# Shaping a nanobody against a phospholipase D family protein

The target is a phospholipase D family protein from Gammaproteobacteria: MVQVLNTTGLNYQLEKTITEAEERIILISPYLKLSNRIKELIEDKNRLKVDIRIVYGKSELNSKEYEWLTNLPFVRLSFCKNLHAKLYANENQCIVCSLNLYDFSQINNHEIGVLIIKEQEKDAYTSSLNEAQRLIRISTDNIQPLP

The starting nanobody, numbered sequentially along its chain, is: EVQLVESGGGLVQPGGSLRLSCAASGFTIDDYTMSWVRQAPGKGLEWIGRINKRGKTKYNPSLKSLVTISRDNSKNTLYLQMNSLRAEDTATYYCAREERFEGLLDDDPLEGLDYWGQGTTVTVSS

Here is the predicted structure of the unmutated complex.
Amino acid sequence: MVQVLNTTGLNYQLEKTITEAEERIILISPYLKLSNRIKELIEDKNRLKVDIRIVYGKSELNSKEYEWLTNLPFVRLSFCKNLHAKLYANENQCIVCSLNLYDFSQINNHEIGVLIIKEQEKDAYTSSLNEAQRLIRISTDNIQPLP
Amino acid sequence: EVQLVESGGGLVQPGGSLRLSCAASGFTIDDYTMSWVRQAPGKGLEWIGRINKRGKTKYNPSLKSLVTISRDNSKNTLYLQMNSLRAEDTATYYCAREERFEGLLDDDPLEGLDYWGQGTTVTVSS
């Protein structure tokens, strides 16, 4: 069942997508300025060895935040030139939306998106993840050494 | 550098049990999801099951009552316990490592297996 989400629903489902992941997370956002809450969720999932792929499109990451992300062994950070897509997925669901992972502090932007549940909309989920994988393949990886 | 070596295969009688081992080197086994796969003579690959990085298992529904996957992180070794073996379980058994950050689609559980062992042969016969 495809659900249309507004800003509030997107923020809620973004957190659920991260917190409920047991295997893999993909976060695709042209602009990347992580809230403290999102950083906590990423750190928790890294400790649980959940694979986290982050794709961004702007080279202006804060250097401290960049170093923090690249030091997490289960996070892989990739740069994608000309990226405008926003997609957030785990092994069970995918969000395709207007929302960037950029400073949620005021939540004043009017956003829209769709939630795609894999078991209910298999073809839409598969197509969305195929496009996400295509974007990953054309990205430049900042691969951390494997332990 | 990455190496997977299966052992423990051999001849077993119908109804018998067998435990296969897979020794991993060149990587830490619980940093990856690991799978067991088999291939009967003249047949295609059949995925048996997997154990994720935290130790949670998932099995091929047709085999789940017959098999148990476990691992010993201190020995960097994966195990496959097989019970109530039948002639149709005669096959070469492989362990394989799942590539990280890939395989969000699990409708083909063989997709994304990047390193394989050479296999160990199990023959079930009288």
């Amino acid at each position: 069942m495809v659900q249309v989400l507004n800003t509030t629903g997107l923020n809620y489902q973004l957190e659920k997508t991260i917190t409920e992941a047991e295997e893999r997370i993909i976060l695709i956002s042209p602009y990347l300025k992580l809230s403290n809450r999102i950083k906590e969720l990423i750190e928790d999932k890294n400790r649980l060895k959940v694979d986290i792929r982050i794709v961004y499109g702007k080279s202006e990451l804060n250097s401290k935040e960049y170093e923090w992300l690249t030091n997490l062994p289960f996070v892989r950070l990739s740069f994608c030139k000309n990226l405008h897509a926003k997609l957030y997925a785990n092994e069970n669901q995918c969000i395709v939306c207007s929302l960037n992972l950029y400073d949620f502090s005021q939540i004043n932007n009017h956003e829209i998106g769709v939630l795609i549940i894999k078991e209910q909309e298999k073809d839409a989920y598969t197509s969305s993840l195929n496009e996400a994988q295509r974007l990953i393949r054309i990205s430049t990886d900042n691969i951390q050494p494997l332990p | 550098e990455v190496q997977l070596v299966e052992s423990g295969g051999g001849l077993v009688q119908p109804g018998g049990s067998l435990r296969l081992s897979c020794a991993a080197s060149g990587f830490t086994i619980d940093d990856y999801t690991m799978s067991w796969v088999r291939q009967a003579p003249g047949k295609g690959l059949e995925w048996i099951g997997r154990i994720n990085k935290r130790g949670k298992t998932k099995y091929n529904p047709s085999l789940k009552s017959l098999v148990t996957i476990s691992r010993d992180n201190s020995k960097n070794t994966l195990y496959l316990q097989m019970n109530s073996l039948r002639a149709e379980d005669t096959a070469t058994y492989y362990c394989a490592r799942e590539e990280r950050f890939e395989g969000l689609l699990d409708d083909d559980p063989l997709e994304g297996l990047d390193y394989w062992g050479q296999g160990t042969t199990v023959t079930v016969s009288s």

All structures and binding effects here are computed predictions, with no experimental measurements behind them.

## CDR1, CDR2 and the surface around target K49

The first candidate is T28->F + D31->T + N52->Y. Binder T28 has no steady contact, D31 forms a salt bridge with target K49 and rests against F74, and binder N52 hydrogen-bonds to target E23. This variant is predicted to bind worse, so the starting sequence remains the working design. No reliable pose emerges, though losing two polar interactions could explain the decline.

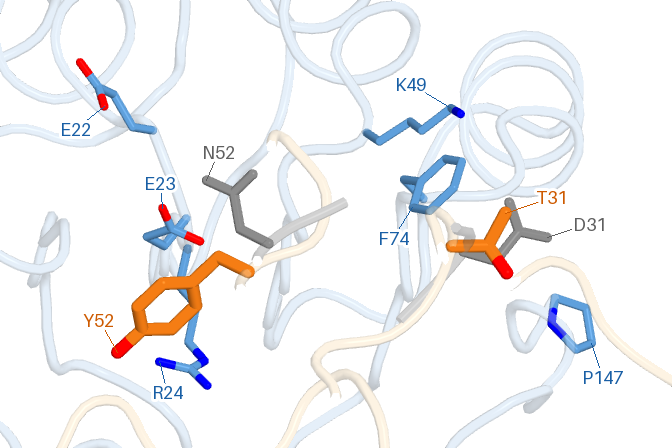
D31->T + N52->Y near target E23, K49 and F74, with old side chains gray, new ones orange and target residues blue. Each close-up shows one of several predicted models, with close polar atoms joined by dashes; only those that persist from model to model count as bonds in the text.

Next comes D30->S + N52->D + F101->Y. Binder D30 holds target K49 through a salt bridge and a backbone hydrogen bond, while N52 bonds to target E23. In CDR3, F101 makes a backbone hydrogen bond to target D51 and nestles among D51, I52, F74, V75 and R76. Predicted affinity falls, and the pose is uncertain. An aspartate facing acidic E23 may be part of the problem.

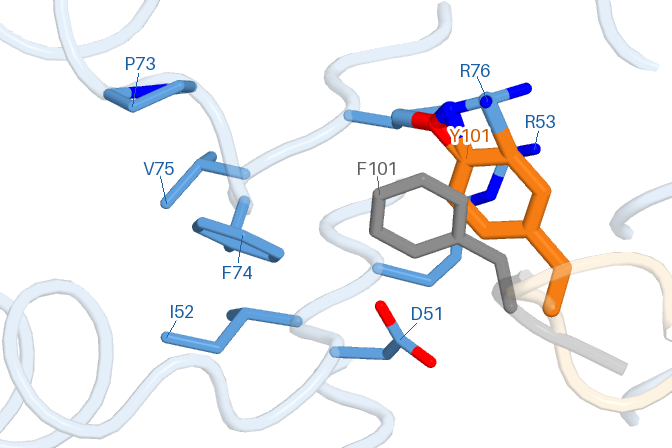
F101->Y beside target D51, F74, V75 and R76.

K53->W replaces a binder lysine that hydrogen-bonds to the target's K49 backbone, lies against K49 and F74, and pairs with D51. The variant is expected to engage far less strongly than the working design. It has no dependable pose, but tryptophan may simply be too bulky here.

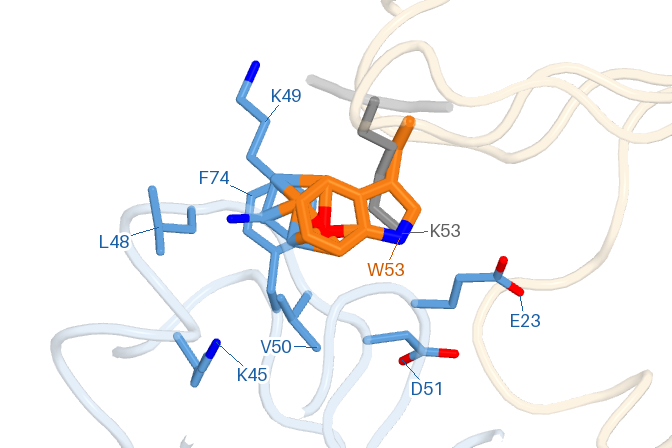
K53->W near target K49, D51 and F74.

K53->R + R54->S + F101->S changes that lysine, the closely packed F101, and binder R54, which touches target L48 and holds E22 by a salt bridge and a hydrogen bond. The modelled interface binds far worse. No convincing pose results; the two serines probably give up substantial packing, even though position 53 stays positive.

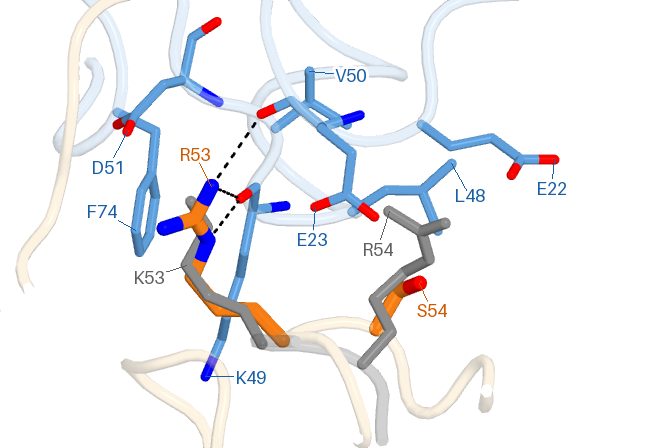
K53->R + R54->S near target E22, L48, K49 and D51.

## CDR3 and the target's strands

G103->P alters a binder glycine that only grazes target R24 and Q133. Computed affinity rises, and the mutation joins the working design. Proline itself just brushes R24, but binder L104 gains packing against target A132 and I136, while binder E102 loses its backbone hydrogen bond to R24. Proline restricts the backbone, so it may favor a loop shape that suits this hydrophobic patch.

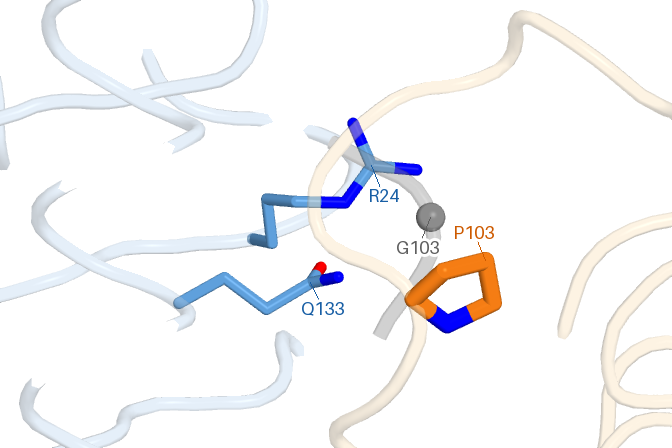
G103->P beside target R24 and Q133.

In D31->G + R54->T + F101->Y, the original residues contact target K49 and F74, target E22 and L48, and the target surface around D51 and F74, respectively. This candidate is predicted to engage far less strongly than the working design. Its placement is unresolved, but trimming two contacting side chains plausibly contributes.

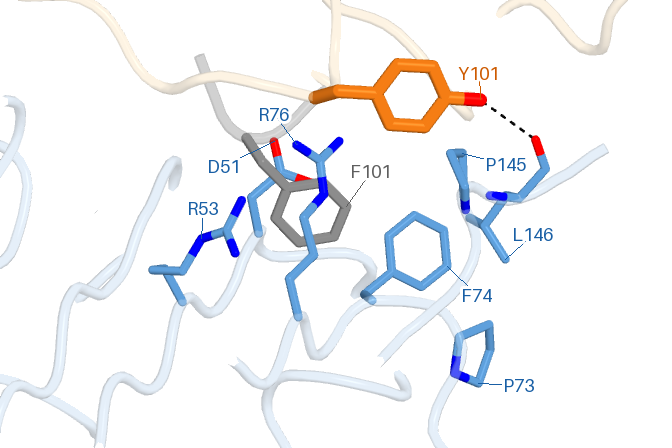
F101->Y near target D51, P73, F74 and R76.

K53->T + F101->Y + L105->R changes two binder residues that meet target D51 and F74, plus a leucine lying against target Y125, T126 and L129. Binding is predicted to be worse. The pose shifts: T53 keeps target K49 but loses D51 and F74, Y101 adds hydrogen bonds to target R53 and P73, and R105 bonds to target N130 and Q133. Binder L104 also leaves target I26 and L129, so the new polar contacts may not repay the lost hydrophobic packing.

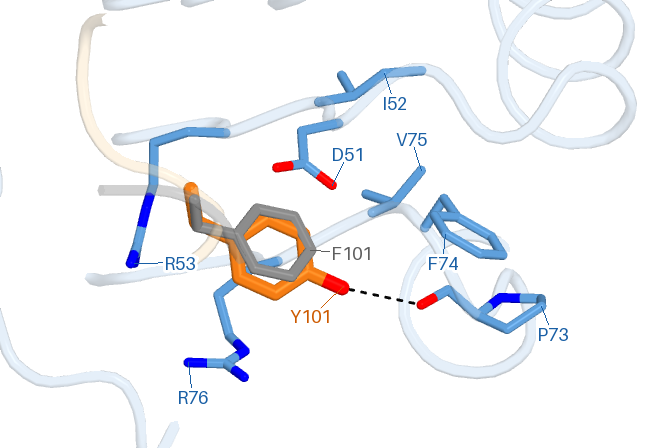
F101->Y among target D51, R53, P73 and F74.

With N52->R + E99->G + E102->D, binder N52 starts out bonded to and packed against target E23, E99 has no stable partner, and E102 skims target R53. Predicted affinity increases, and all three mutations are carried forward. R52 forms a salt bridge with target E23, D102 forms one with target R53, and both G99 and D102 make backbone hydrogen bonds to target R24. Better charge pairing and backbone fit may outweigh some packing lost by F101 and L104, though no single mutation can take the credit.

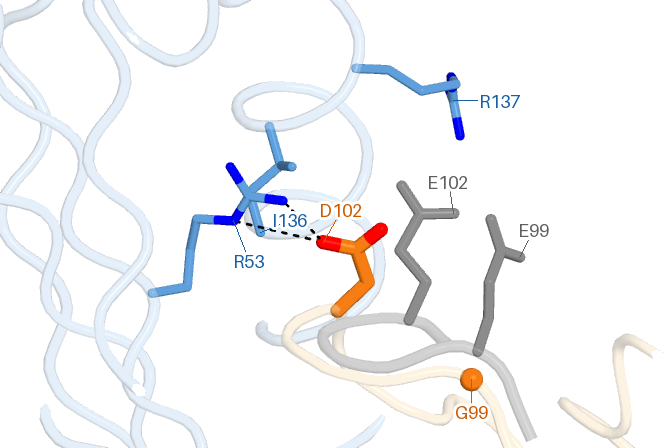
E102->D + E99->G with target R53, I136 and R137.

## Around target R24, D51 and F74

I29->F + K53->P + E98->Y starts from binder I29, with no lasting contact, K53, engaged with target K49, D51 and F74, and E98, paired with target R24 but close to acidic E23. The variant is modelled to engage more strongly and becomes the working design. F29 makes no steady contact, P53 rests on target K49, and Y98 only grazes R24. Binder R50 gains a salt bridge to target E23, while D30 lets go of target K49. Relieving repulsion near E23 may help, and the lysine's salt bridge appears dispensable in this combination.

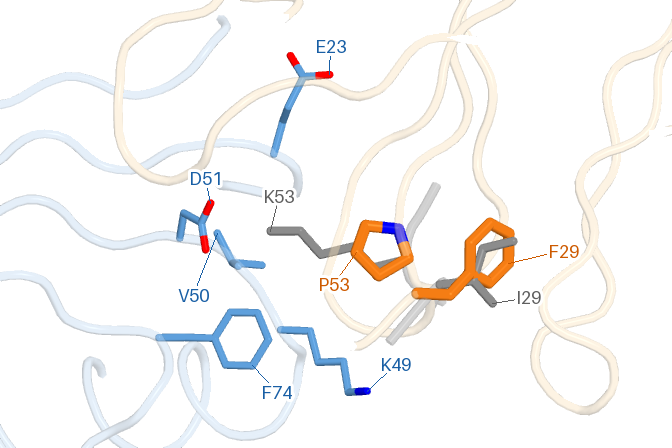
K53->P + I29->F with target K49, D51 and F74.

Y98->W + R100->F + F101->Y changes the lightly touching Y98 and two binder residues packed against target D51 and F74. R100 also makes a salt bridge with D51 and a hydrogen bond to the target's P73 backbone. The interface is predicted to bind far worse, with no trustworthy pose. Phenylalanine cannot replace arginine's polar interactions, which is one likely cost.

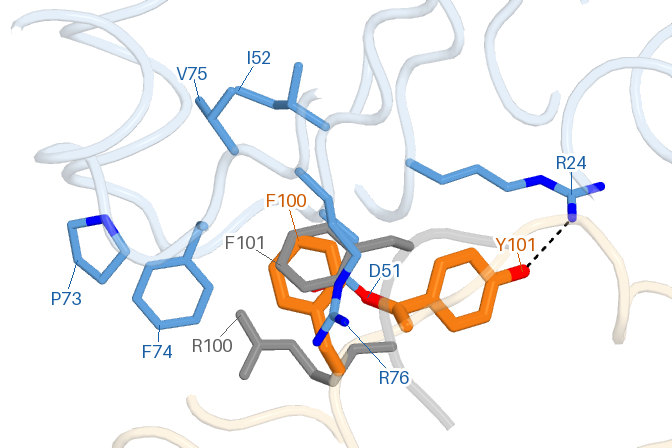
F101->Y + R100->F near target D51, P73 and F74.

G99->E + F101->Y + L104->Y again alters F101, along with G99, whose backbone bonds to target R24, and L104, which now leans on target E23 and R24. Computed affinity drops sharply. There is no reliable pose to explain why, although three larger side chains could crowd the loop.

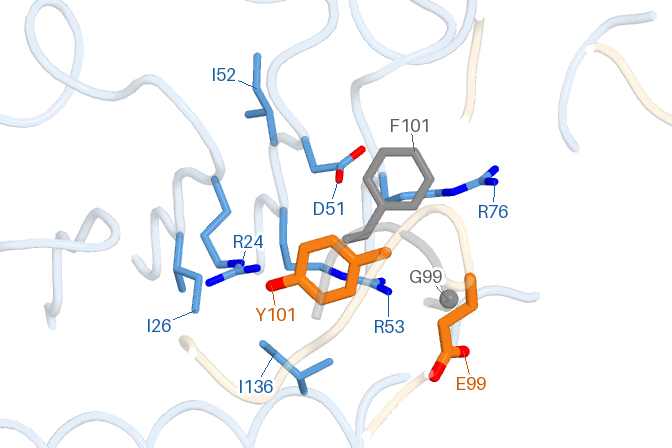
F101->Y + G99->E near target R24, D51 and R76.

Y98->N changes only the binder tyrosine that brushes target R24. This candidate is expected to engage less strongly than the working design. N98 has no steady contact, binder L104 loses its packing on target E23, and binder D30 regains a backbone hydrogen bond to target K49. These small changes do not clearly explain the loss; perhaps the ring helps support the loop.

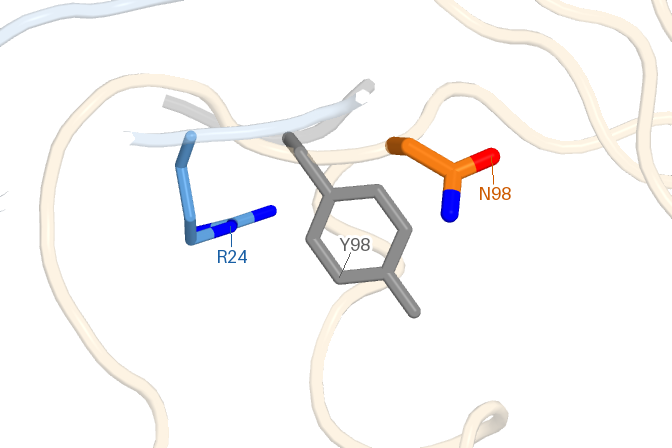
Y98->N beside target R24.

F101->Y + D102->E + P103->V spans the middle of CDR3. F101 sits against target D51 and F74 through R76, D102 bonds to target R24 and R53, and P103 now packs against target I26, L129 and I136. Predicted binding is far worse. Y101 bonds to the target's P73 backbone but retains only R76 of its old partners, E102 lacks the salt bridge to target R53, and V103 trades target I136 for Q133. The loop seems to lose several supports at once.

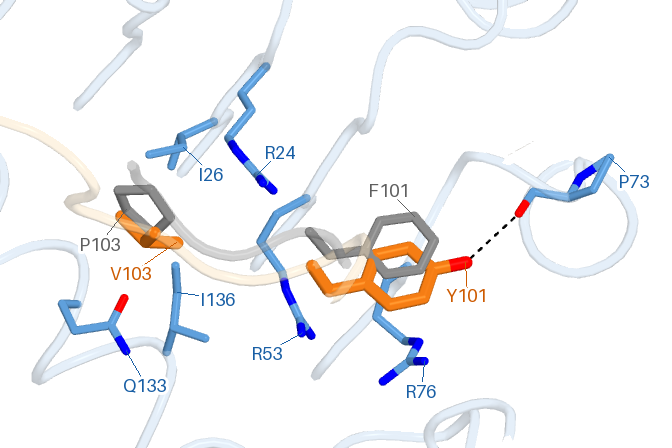
F101->Y + P103->V with target I26, P73, R76 and Q133.

## The rim and the middle of CDR3

In R52->S + R54->Y + E111->D, the binder's arginines start against target E23 and L48, respectively, and E111 forms a salt bridge with target R137. Predicted affinity roughly matches that of the working design, which stays unchanged. S52 skims target E22, Y54 lies against target L48 and K49, D111 keeps the bridge, and binder D107 gains packing on target T126. These positions may be tolerant, or gains and losses may cancel.

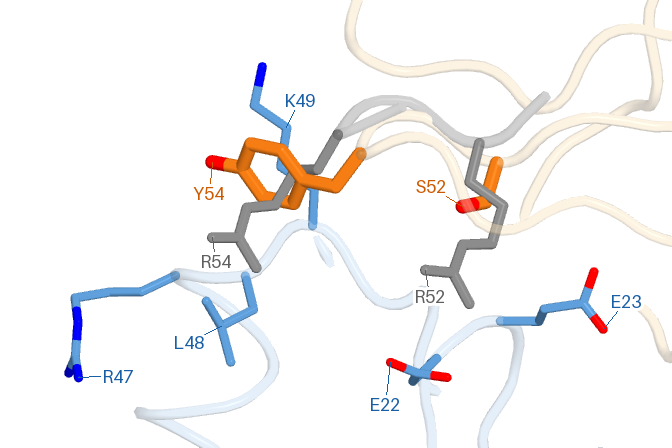
R54->Y + R52->S near target E22, E23, L48 and K49.

E111->L replaces the binder's partner for target R137 with an uncharged side chain. The variant is predicted to engage about as strongly as the working design and is not kept. L111 makes no lasting contact, suggesting that the salt bridge adds little, perhaps because water competes for both charges.

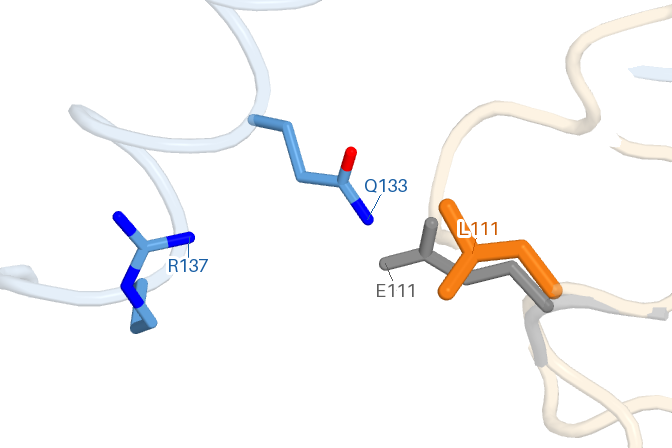
E111->L near target Q133 and R137.

R52->N + D102->E + P103->N changes the binder arginine resting on target E23, the aspartate bonded to target R24 and R53, and the proline on the hydrophobic patch. The modelled interface binds far worse. In a shifted pose, N52 bonds to the target's E22 backbone and the backbone of N103 to target R24, which E102 hardly reaches. The bridge to target R53, the packing at binder position 103 and the G99 hydrogen bond all disappear, suggesting that CDR3 no longer seats properly.

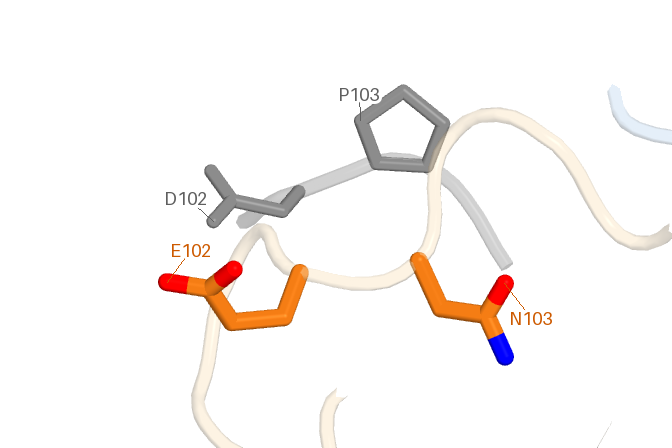
P103->N + D102->E, with the old binder laid onto the new pose and no target residue close enough to be drawn.

## The interface as a whole

The best design carries I29->F + N52->R + K53->P + E98->Y + E99->G + E102->D + G103->P. It is predicted to bind far better than the start, and its interface is modelled with confidence.

Its sequence is: EVQLVESGGGLVQPGGSLRLSCAASGFTFDDYTMSWVRQAPGKGLEWIGRIRPRGKTKYNPSLKSLVTISRDNSKNTLYLQMNSLRAEDTATYYCARYGRFDPLLDDDPLEGLDYWGQGTTVTVSS

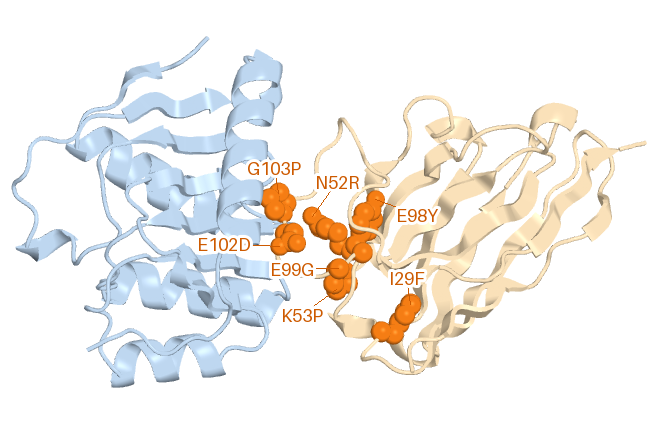
The final complex, with the target pale blue, the binder pale orange and side chains that differ from the start as orange spheres.

The predictions favor an interface carried by binder positions 99 to 105. Glycine at 99 and aspartate at 102 offer backbone hydrogen bonds to target R24, and the aspartate also pairs with target R53. Arginine at 100 and phenylalanine at 101 cover the target surface around D51 and F74. Proline at 103, the only improvement isolated by a single mutation, meets target I26, L129 and I136, with leucines at 104 and 105 adding packing nearby.

Around that core, the predictions favor tyrosine over asparagine at binder position 98, accept a compact proline at 53, and retain complementary charges: binder D31 against target K49, and basic CDR2 residues against target E22 and E23. Binder position 111 needs no charge, and 52 and 54 appear to allow some variety.

The clearest thing to avoid is tryptophan's bulk at binder position 53. The predictions also counsel against tyrosine at 101, returning to glutamate at 102, or replacing P103. These appear only alongside other mutations, so their individual costs are uncertain, but every candidate making one of these changes is predicted to bind worse.